The target was an Imm41 family immunity protein from Moraxellaceae, possibly a single domain of the full protein. Its binding site was largely helical, bordered by a short strand and loops.

Target sequence: MVDIEYNECNEIFFGIDSFNYFLEEENLWNVEKYWKLEYFLIKLCANLEDEQVLHRELVANLYYLSFSINNLINSHKDTSDFYEIKNFNEDEADYCRDRLNYIMRILWGRIPFNSHDYMITSNPLIQKELNLSK

Starting 64-residue minibinder: MNFEEIKRLLEEAKTKDKEEFKEIVNRANELVLEGIYEEEEIDVKEMFEIDRAIFRAQEDFLRR

Predicted starting complex, target first:
């Protein structure tokens, strides 16, 4: 059971070791950190499954997280924009973006949380957890 | 949250070119963030409706 604190979410989403920090501050695509971010979001989906209201700080962080990732990917693809992402793989980024958008739909209640959903179980950290192997 | 204004912006975006569409979607996202901070707790259903509206607008644009 994950005990969710608003400050803990902010550190995971935007802290110095986070996917977003590397993307925004170091202009670096790090897919391993993406999987860690997604893993946390999946756990958050489970913890929030029956919640009808969320604190504004959590909602703002979740919304900004999704919005900023999409914007930075779009900025990289826009040849009139000077923003460039190092180690960028377009197919990988598109796949991760599609997965992120799917997870966000679960968070907003558009799609019910289902722990057996392939989109959830295919996360590498969830896979490791389900195999109970080290 | 100013959900009706956001929906009107997304409807307006239907007739815009690519750059104008991107600008309107960014403006809509800014309005969402502003609206989130107007209250202490946010109804998940409001975020669901907003997410649905933005997703649909982007999907419709790609099919044009």
């Amino acid at each position: 059971m994950v005990d969710i604190e608003y400050n803990e979410c902010n550190e995971i989403f935007f802290g110095i070791d986070s996917f977003n920090y590397f993307l925004e501050e170091e202009n670096l695509w790090n897919v391993e950190k993406y999987w860690k971010l997604e893993y946390f979001l999946i756990k958050l989906c489970a913890n929030l499954e029956d919640e009808q209201v969320l604190h504004r700080e959590l909602v703002a962080n979740l919304y900004y997280l999704s919005f900023s990732i999409n914007n930075l990917i779009n900025s990289h693809k826009d040849t009139s924009d000077f923003y460039e992402i190092k180690n960028f793989n377009e197919d990988e980024a598109d796949y991760c973006r599609d997965r992120l958008n799917y997870i966000m739909r679960i968070l907003w209640g558009r799609i019910p949380f289902n722990s057996h959903d392939y989109m959830i179980t295919s996360n590498p950290l969830i896979q490791k957890e389900l195999n109970l192997s080290k | 949250m100013n959900f009706e204004e956001i929906k009107r912006l997304l409807e307006e975006a239907k007739t815009k070119d690519k750059e104008e569409f991107k600008e309107i979607v960014n403006r809509a996202n800014e309005l969402v963030l502003e609206g989130i901070y107007e209250e202490e707790e946010i109804d998940v259903k409001e975020m669901f409706e907003i997410d649905r509206a933005i997703f649909r607008a982007q999907e419709d644009f790609l099919r044009r």

All structures were computed, and the consequences of each mutation were judged from predictions rather than measured. Each trial mutated the best binder so far, the incumbent, and was compared with it.

## Trial 1

Lys22Ile + Tyr37Trp + Phe48Leu + Asp51Met was expected to reduce affinity sharply. The binder gave up side chains that had formed salt bridges to target Asp78 (Lys22) and Arg110 (Asp51), but no reliable binding mode emerged, leaving the cause unresolved.

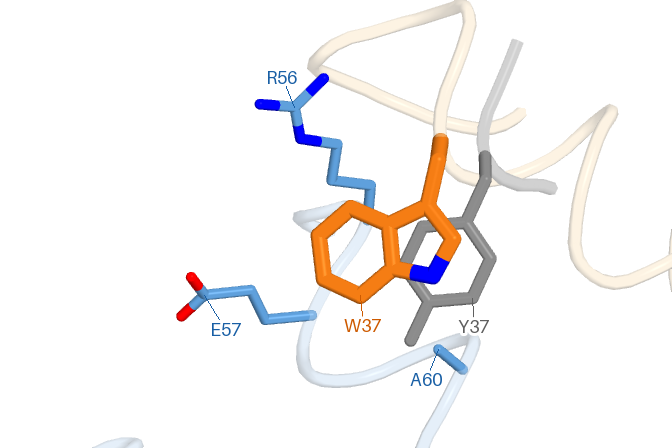
Tyr37Trp near target Arg56, Glu57 and Ala60, with the old side chain gray, the new one orange and target residues blue. Only one of the repeated predictions is pictured each time, with dashes for its possible hydrogen bonds; only those that persist from model to model count as bonds in the text.

## Trial 2

Val44Lys + Phe55Glu + Leu62Tyr was expected to enhance affinity and became the incumbent. All three lay in binder helix 3. Lys44 kept valine's backbone pairing with target Gln52 and added hydrogen bonds to the backbone of target Leu48, Glu49 and Glu51. Glu55 replaced packing against target Arg105 with salt bridges to Arg105 and Arg110, while Tyr62 made no consistent contact. Either new polar anchor could have helped.

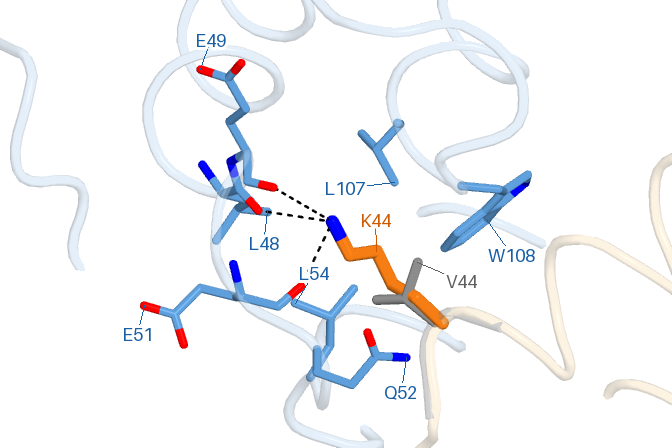
Val44Lys with target Leu48, Glu49, Glu51, Gln52 and Trp108.

## Trial 3

Asn29Gln + Val32Thr + Met47Ala + Asp51Trp was expected to enhance affinity further and was carried forward. Binder position 51 traded its salt bridge to target Arg110 for packing against target Tyr63, Asn101, Met104, Arg105 and Trp108 and a hydrogen bond to Ser66. The smaller Ala47 may have made room for the indole. In binder helix 2, Gln29 shifted its hydrogen bond from target Tyr63 to Asn71, and Thr32 gained contact with target Phe67.

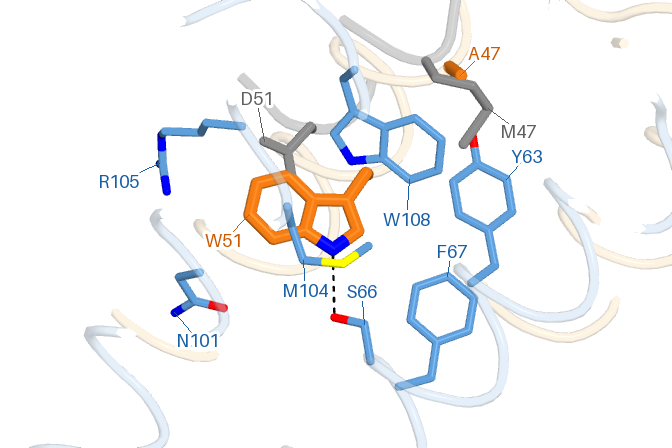
Asp51Trp + Met47Ala among target Tyr63, Ser66, Met104 and Trp108.

## Trial 4

With Glu46Leu + Tyr62Glu + Arg64Ala, affinity was expected to fall. Binder Tyr62, by now resting on target Asn74, became a carboxylate that paired with target Lys77 and Arg97 but lay near Asp94. Repulsion may have offset the new salt bridges. The other two positions made little or no contact.

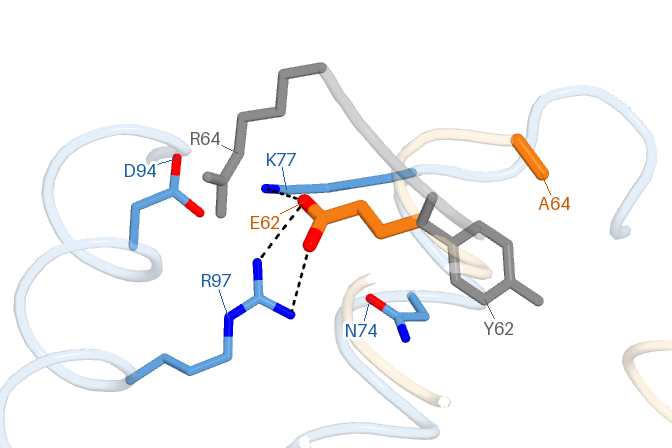
Tyr62Glu + Arg64Ala with target Asn74, Lys77, Asp94 and Arg97.

## Trial 5

Asn26Asp + Tyr37Phe + Glu41Gln + Ile42Met was expected to reduce affinity greatly. Without the hydroxyl, binder residue 37 lost its hydrogen bond to target Glu57 and its hold on Arg56 and Ala60, a plausible cause. Binder Gln41 and Met42 stayed against the target strand, and position 26 was peripheral.

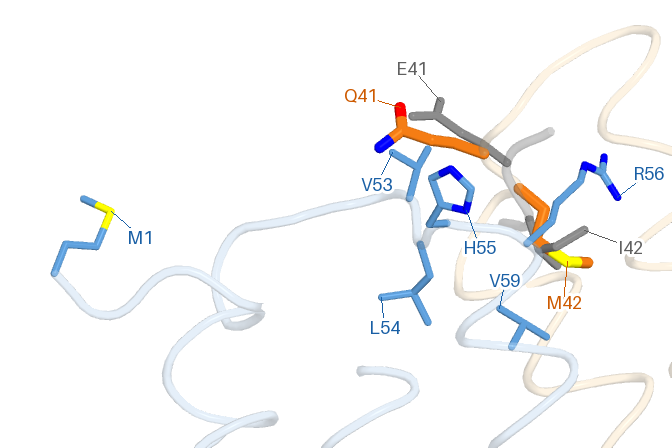
Ile42Met + Glu41Gln beside target Val53, Leu54, Arg56 and Val59.

## Trial 6

Ile36Thr + Phe48Ser brought a large expected reduction in affinity. Binder Thr36 retained target Arg56 but lost Val59, Ala60 and Tyr63. Ser48 hydrogen-bonded to target Arg110, where phenylalanine had packed. Small polar groups probably covered these surfaces poorly.

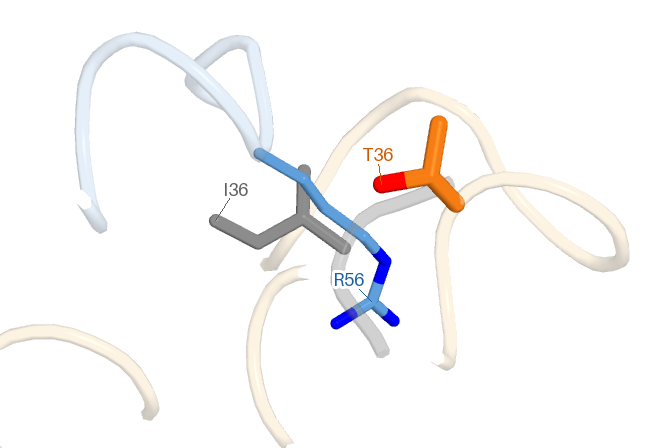
Ile36Thr near target Arg56, with the old binder superposed on the new pose.

## Trial 7

Lys44Arg + Phe48Ile was expected to reduce affinity markedly. Binder Arg44 added hydrogen bonds to the backbone of target Glu49, Ile106 and Leu107, and Ile48 still touched target Trp108 and Arg110. These contacts did not explain the decline, although losing the aromatic ring may have mattered.

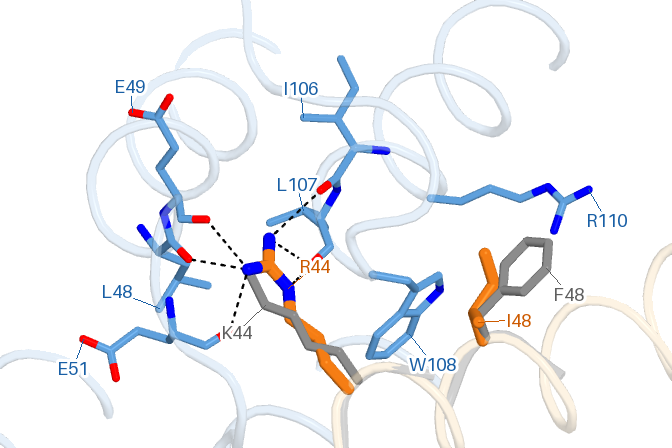
Lys44Arg + Phe48Ile with target Leu48, Glu51, Trp108 and Arg110.

## Trial 8

For Ala47Asp + Ile50Tyr + Gln58Leu + Arg64Tyr, expected affinity dropped steeply, and the binder could not be placed with confidence. Aspartate would have brought charge beside target Trp108, and leucine could not supply the hydrogen bonds from binder Gln58 to target Asn70 and Asn71.

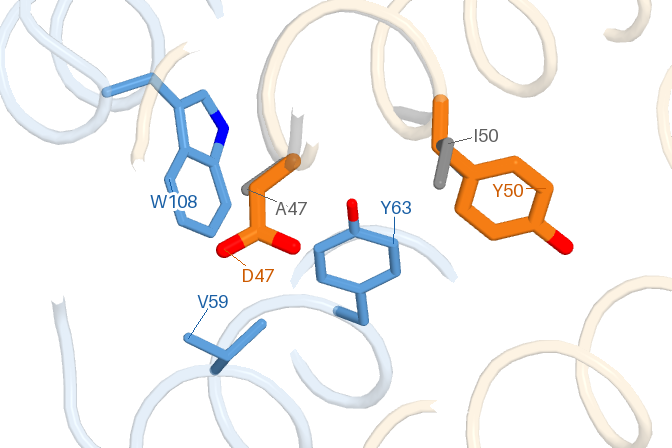
Ala47Asp + Ile50Tyr near target Val59, Tyr63 and Trp108.

## Trial 9

Gln29Asn + Asp43His + Trp51Val + Glu55Asp was expected to reduce affinity substantially. Binder Val51 reached only target Tyr63 and Trp108, probably underfilling the space tryptophan had occupied. Asn29 returned to bonding with target Tyr63, His43 packed against target Val53, and Asp55 only grazed target Asn70.

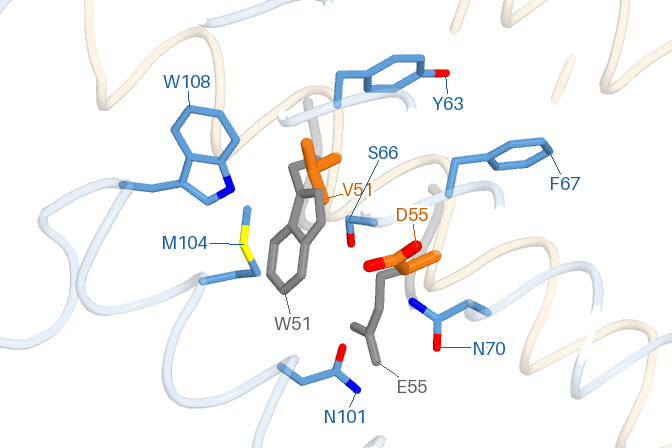
Trp51Val + Glu55Asp with target Tyr63, Asn70, Met104 and Trp108.

## Trial 10

Ile36Leu + Tyr37Phe + Glu41Gly was expected to reduce affinity. Binder Leu36 lost target Arg56, Phe37 kept only its backbone hydrogen bond to that arginine, and Gly41 had no side chain to lay against target Val53. Thinner packing along this edge was a likely reason.

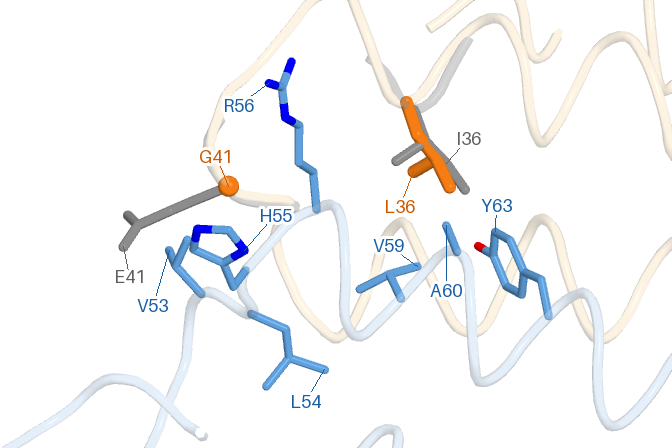
Ile36Leu + Glu41Gly along target Val53, Arg56, Val59 and Tyr63.

## Trial 11

Gln29Met + Tyr62Lys was expected to reduce affinity severely. Binder Met29 kept target Phe67 but, lacking an amide, lost the hydrogen bond to Asn71. Lys62 left target Asn74 and put positive charge near Lys77 and Arg97, which was probably repulsive.

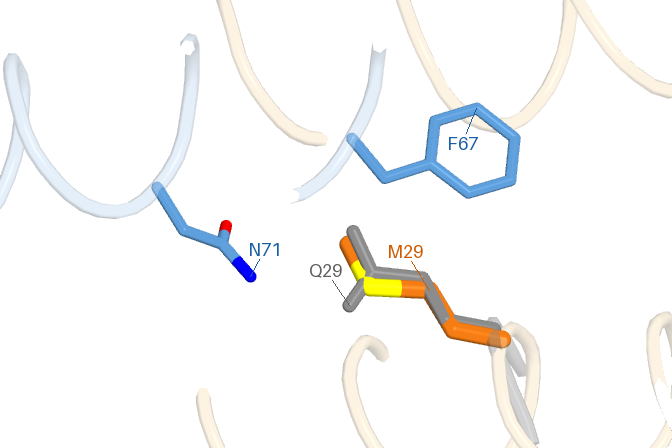
Gln29Met beside target Phe67 and Asn71.

## Trial 12

Lys44Thr + Glu55Lys was expected to leave affinity essentially unchanged, and the incumbent stayed. Binder Thr44 lost lysine's bonds to the backbone of target Leu48 and Glu51, but bonded to that of Gln52 and packed along the strand. Lys55, replacing a glutamate that by then made only marginal contact, lay against target Asn101 despite the nearby positive charge of Arg105.

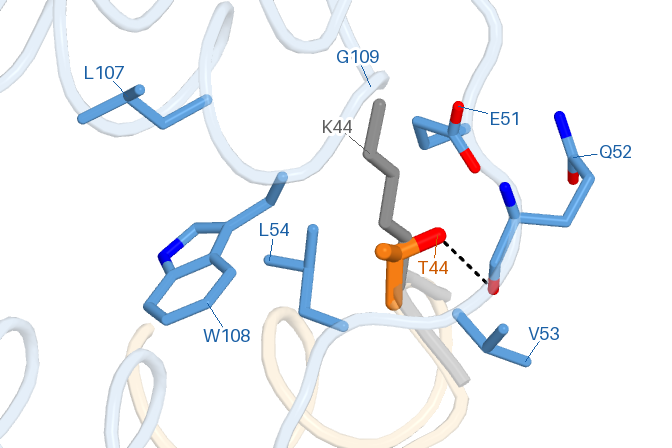
Lys44Thr with target Gln52, Val53, Leu54 and Trp108.

## Trial 13

Leu33Phe + Glu40Tyr + Trp51Pro + Glu55Asp led to a large expected loss of affinity. Binder Pro51 touched only target Tyr63 and may have strained helix 3. New contacts from binder Phe33 to target Tyr64 and Phe67, Tyr40 to target Arg56, and Asp55 to target Asn70 apparently did not compensate.

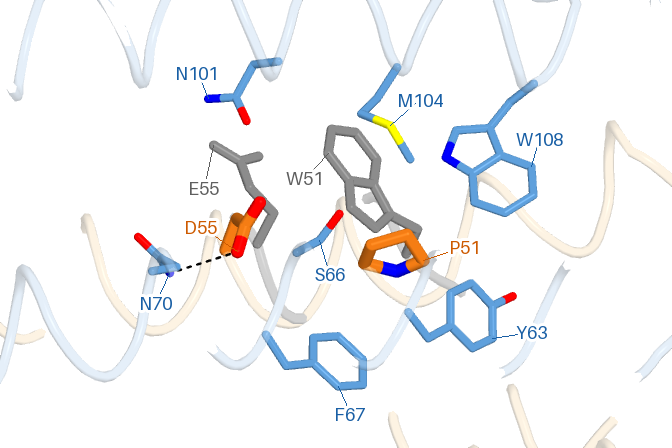
Trp51Pro + Glu55Asp with target Tyr63, Ser66, Asn70 and Trp108.

## Trial 14

Phe48Val + Trp51Met + Glu55Ser was expected to reduce affinity considerably. Binder Met51 packed against target Tyr63, Phe67 and Trp108 but missed Ser66, Asn101, Met104 and Arg105, suggesting that a flexible chain substituted poorly for the indole. Val48 kept phenylalanine's partners with less surface, and Ser55 made no lasting contact.

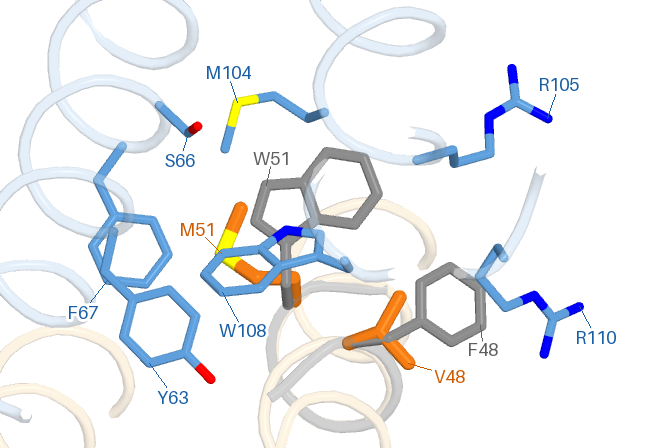
Trp51Met + Phe48Val among target Tyr63, Phe67, Trp108 and Arg110.

## Trial 15

With Gln29Ser + Trp51Tyr, expected affinity fell sharply. Binder Tyr51 hydrogen-bonded to target Asn101 but lost Tyr63 and Arg105, so a single ring appeared unable to span this surface. Ser29 no longer reached target Asn71, and binder Gln58 also lost its hydrogen bonds.

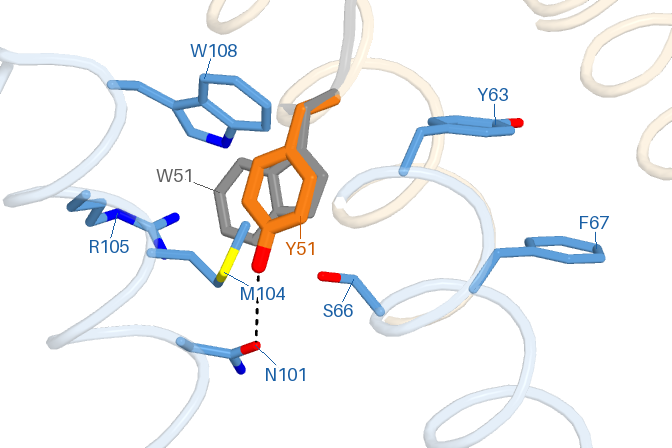
Trp51Tyr among target Tyr63, Asn101, Met104 and Trp108.

## Trial 16

Leu33Ala + Ile36Phe + Tyr37Ile was expected to reduce affinity heavily. All three helix 2 positions of the binder lost their packing against target Ala60, and positions 33 and 36 also lost Tyr63. The phenyl ring may have been too bulky for a close fit.

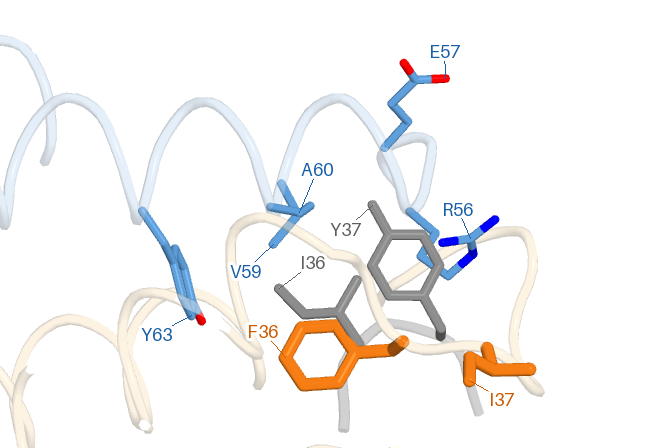
Ile36Phe + Tyr37Ile near target Arg56, Val59, Ala60 and Tyr63.

## Trial 17

Ile36Val + Glu39Leu was expected to enhance affinity and became the incumbent. Binder Val36 kept all of isoleucine's partners, target Arg56, Val59, Ala60 and Tyr63, while loop residue Leu39 formed a backbone hydrogen bond to Arg56, which glutamate had only brushed. The smaller valine may have let the loop settle closer, though neither mutation was tried alone.

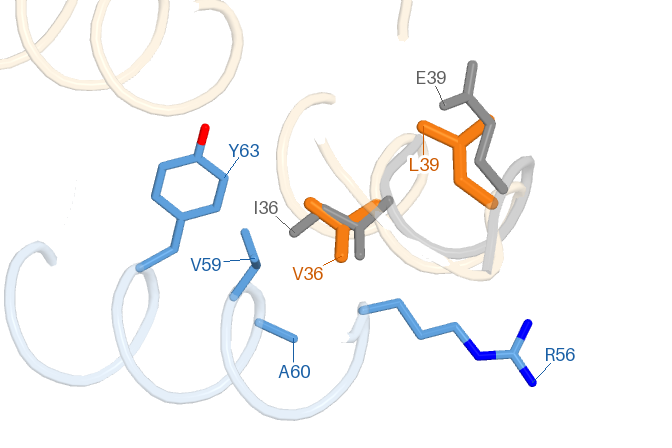
Ile36Val + Glu39Leu against target Arg56, Val59, Ala60 and Tyr63.

## Trial 18

Tyr37Glu + Glu40Ser + Ala47Met + Phe48Met was expected to reduce affinity greatly, and gave no dependable model of the complex. It removed the binder's aromatic rings beside target Ala60 and Trp108, and the restored Met47 may have crowded binder Trp51.

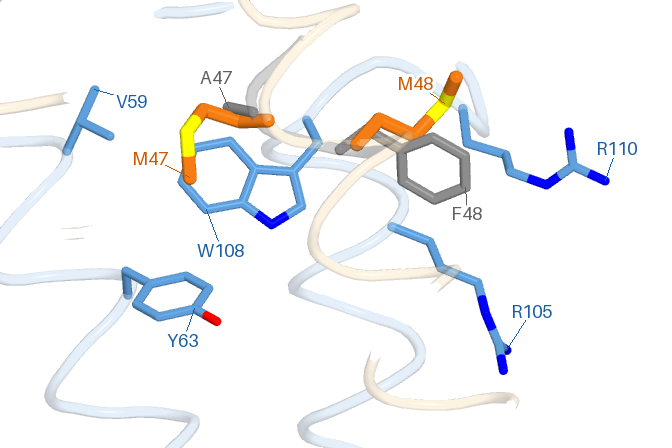
Ala47Met + Phe48Met near target Tyr63, Trp108 and Arg110.

## Trial 19

For Glu41Gln + Glu55Lys, a large reduction in affinity was expected, with the binding mode uncertain. Binder Glu41 had packed against target Val53, and Glu55 had regained its salt bridge to target Arg105. Charge reversal could have hurt, but it had been tolerated in trial 12, and Glu41Gln had also featured in the steep decline of trial 5.

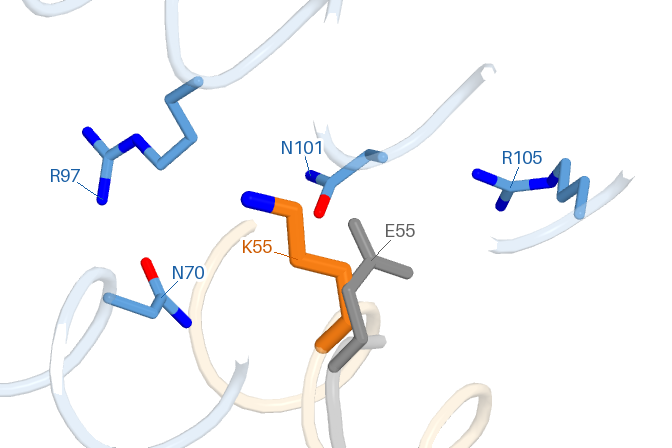
Glu55Lys near target Asn101 and Arg105, with the variant superposed on the earlier design's pose.

## Final design

The best design came from trial 17 and combined the mutations of trials 2, 3 and 17. Its interface was modelled with confidence, and its predicted affinity far exceeded that of the starting binder.

Final sequence: MNFEEIKRLLEEAKTKDKEEFKEIVNRAQELTLEGVYELEEIDKKEAFEIWRAIERAQEDFYRR

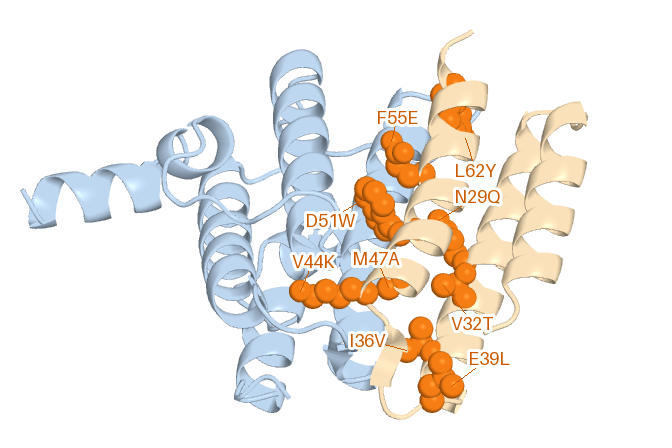
The final complex, with the target pale blue, the binder pale orange and side chains that differ from the start as orange spheres.

Because mutations came in groups, individual preferences remained inferences. The predictions favored an aromatic core around target Tyr63 and Trp108, with tryptophan at binder position 51, a small alanine at 47 and phenylalanine at 48. Over target Val59, Ala60 and Tyr63, they favored a compact, beta-branched hydrophobic residue at binder position 36, flanked by Leu33 and Tyr37.

At the edges, the favored binder paired its backbone with target Gln52, Leu54 and Arg56 through residues 44, 42 and 40, with lysine or threonine at 44. Binder Gln29 and Gln58 supplied amides for target Asn71 and, in the latter case, Asn70, while Tyr62 covered target Asn74. Binder Lys18 and Lys22 complemented target Asp78, and Glu55 paired with target Arg105, though not indispensably.

The predictions disfavored variants that replaced binder Trp51, Phe48, Tyr37 or Gln29, put a polar or bulky residue at 36, or placed a charge at 62. Additional hydrogen bonds or salt bridges did not by themselves ensure better predicted affinity.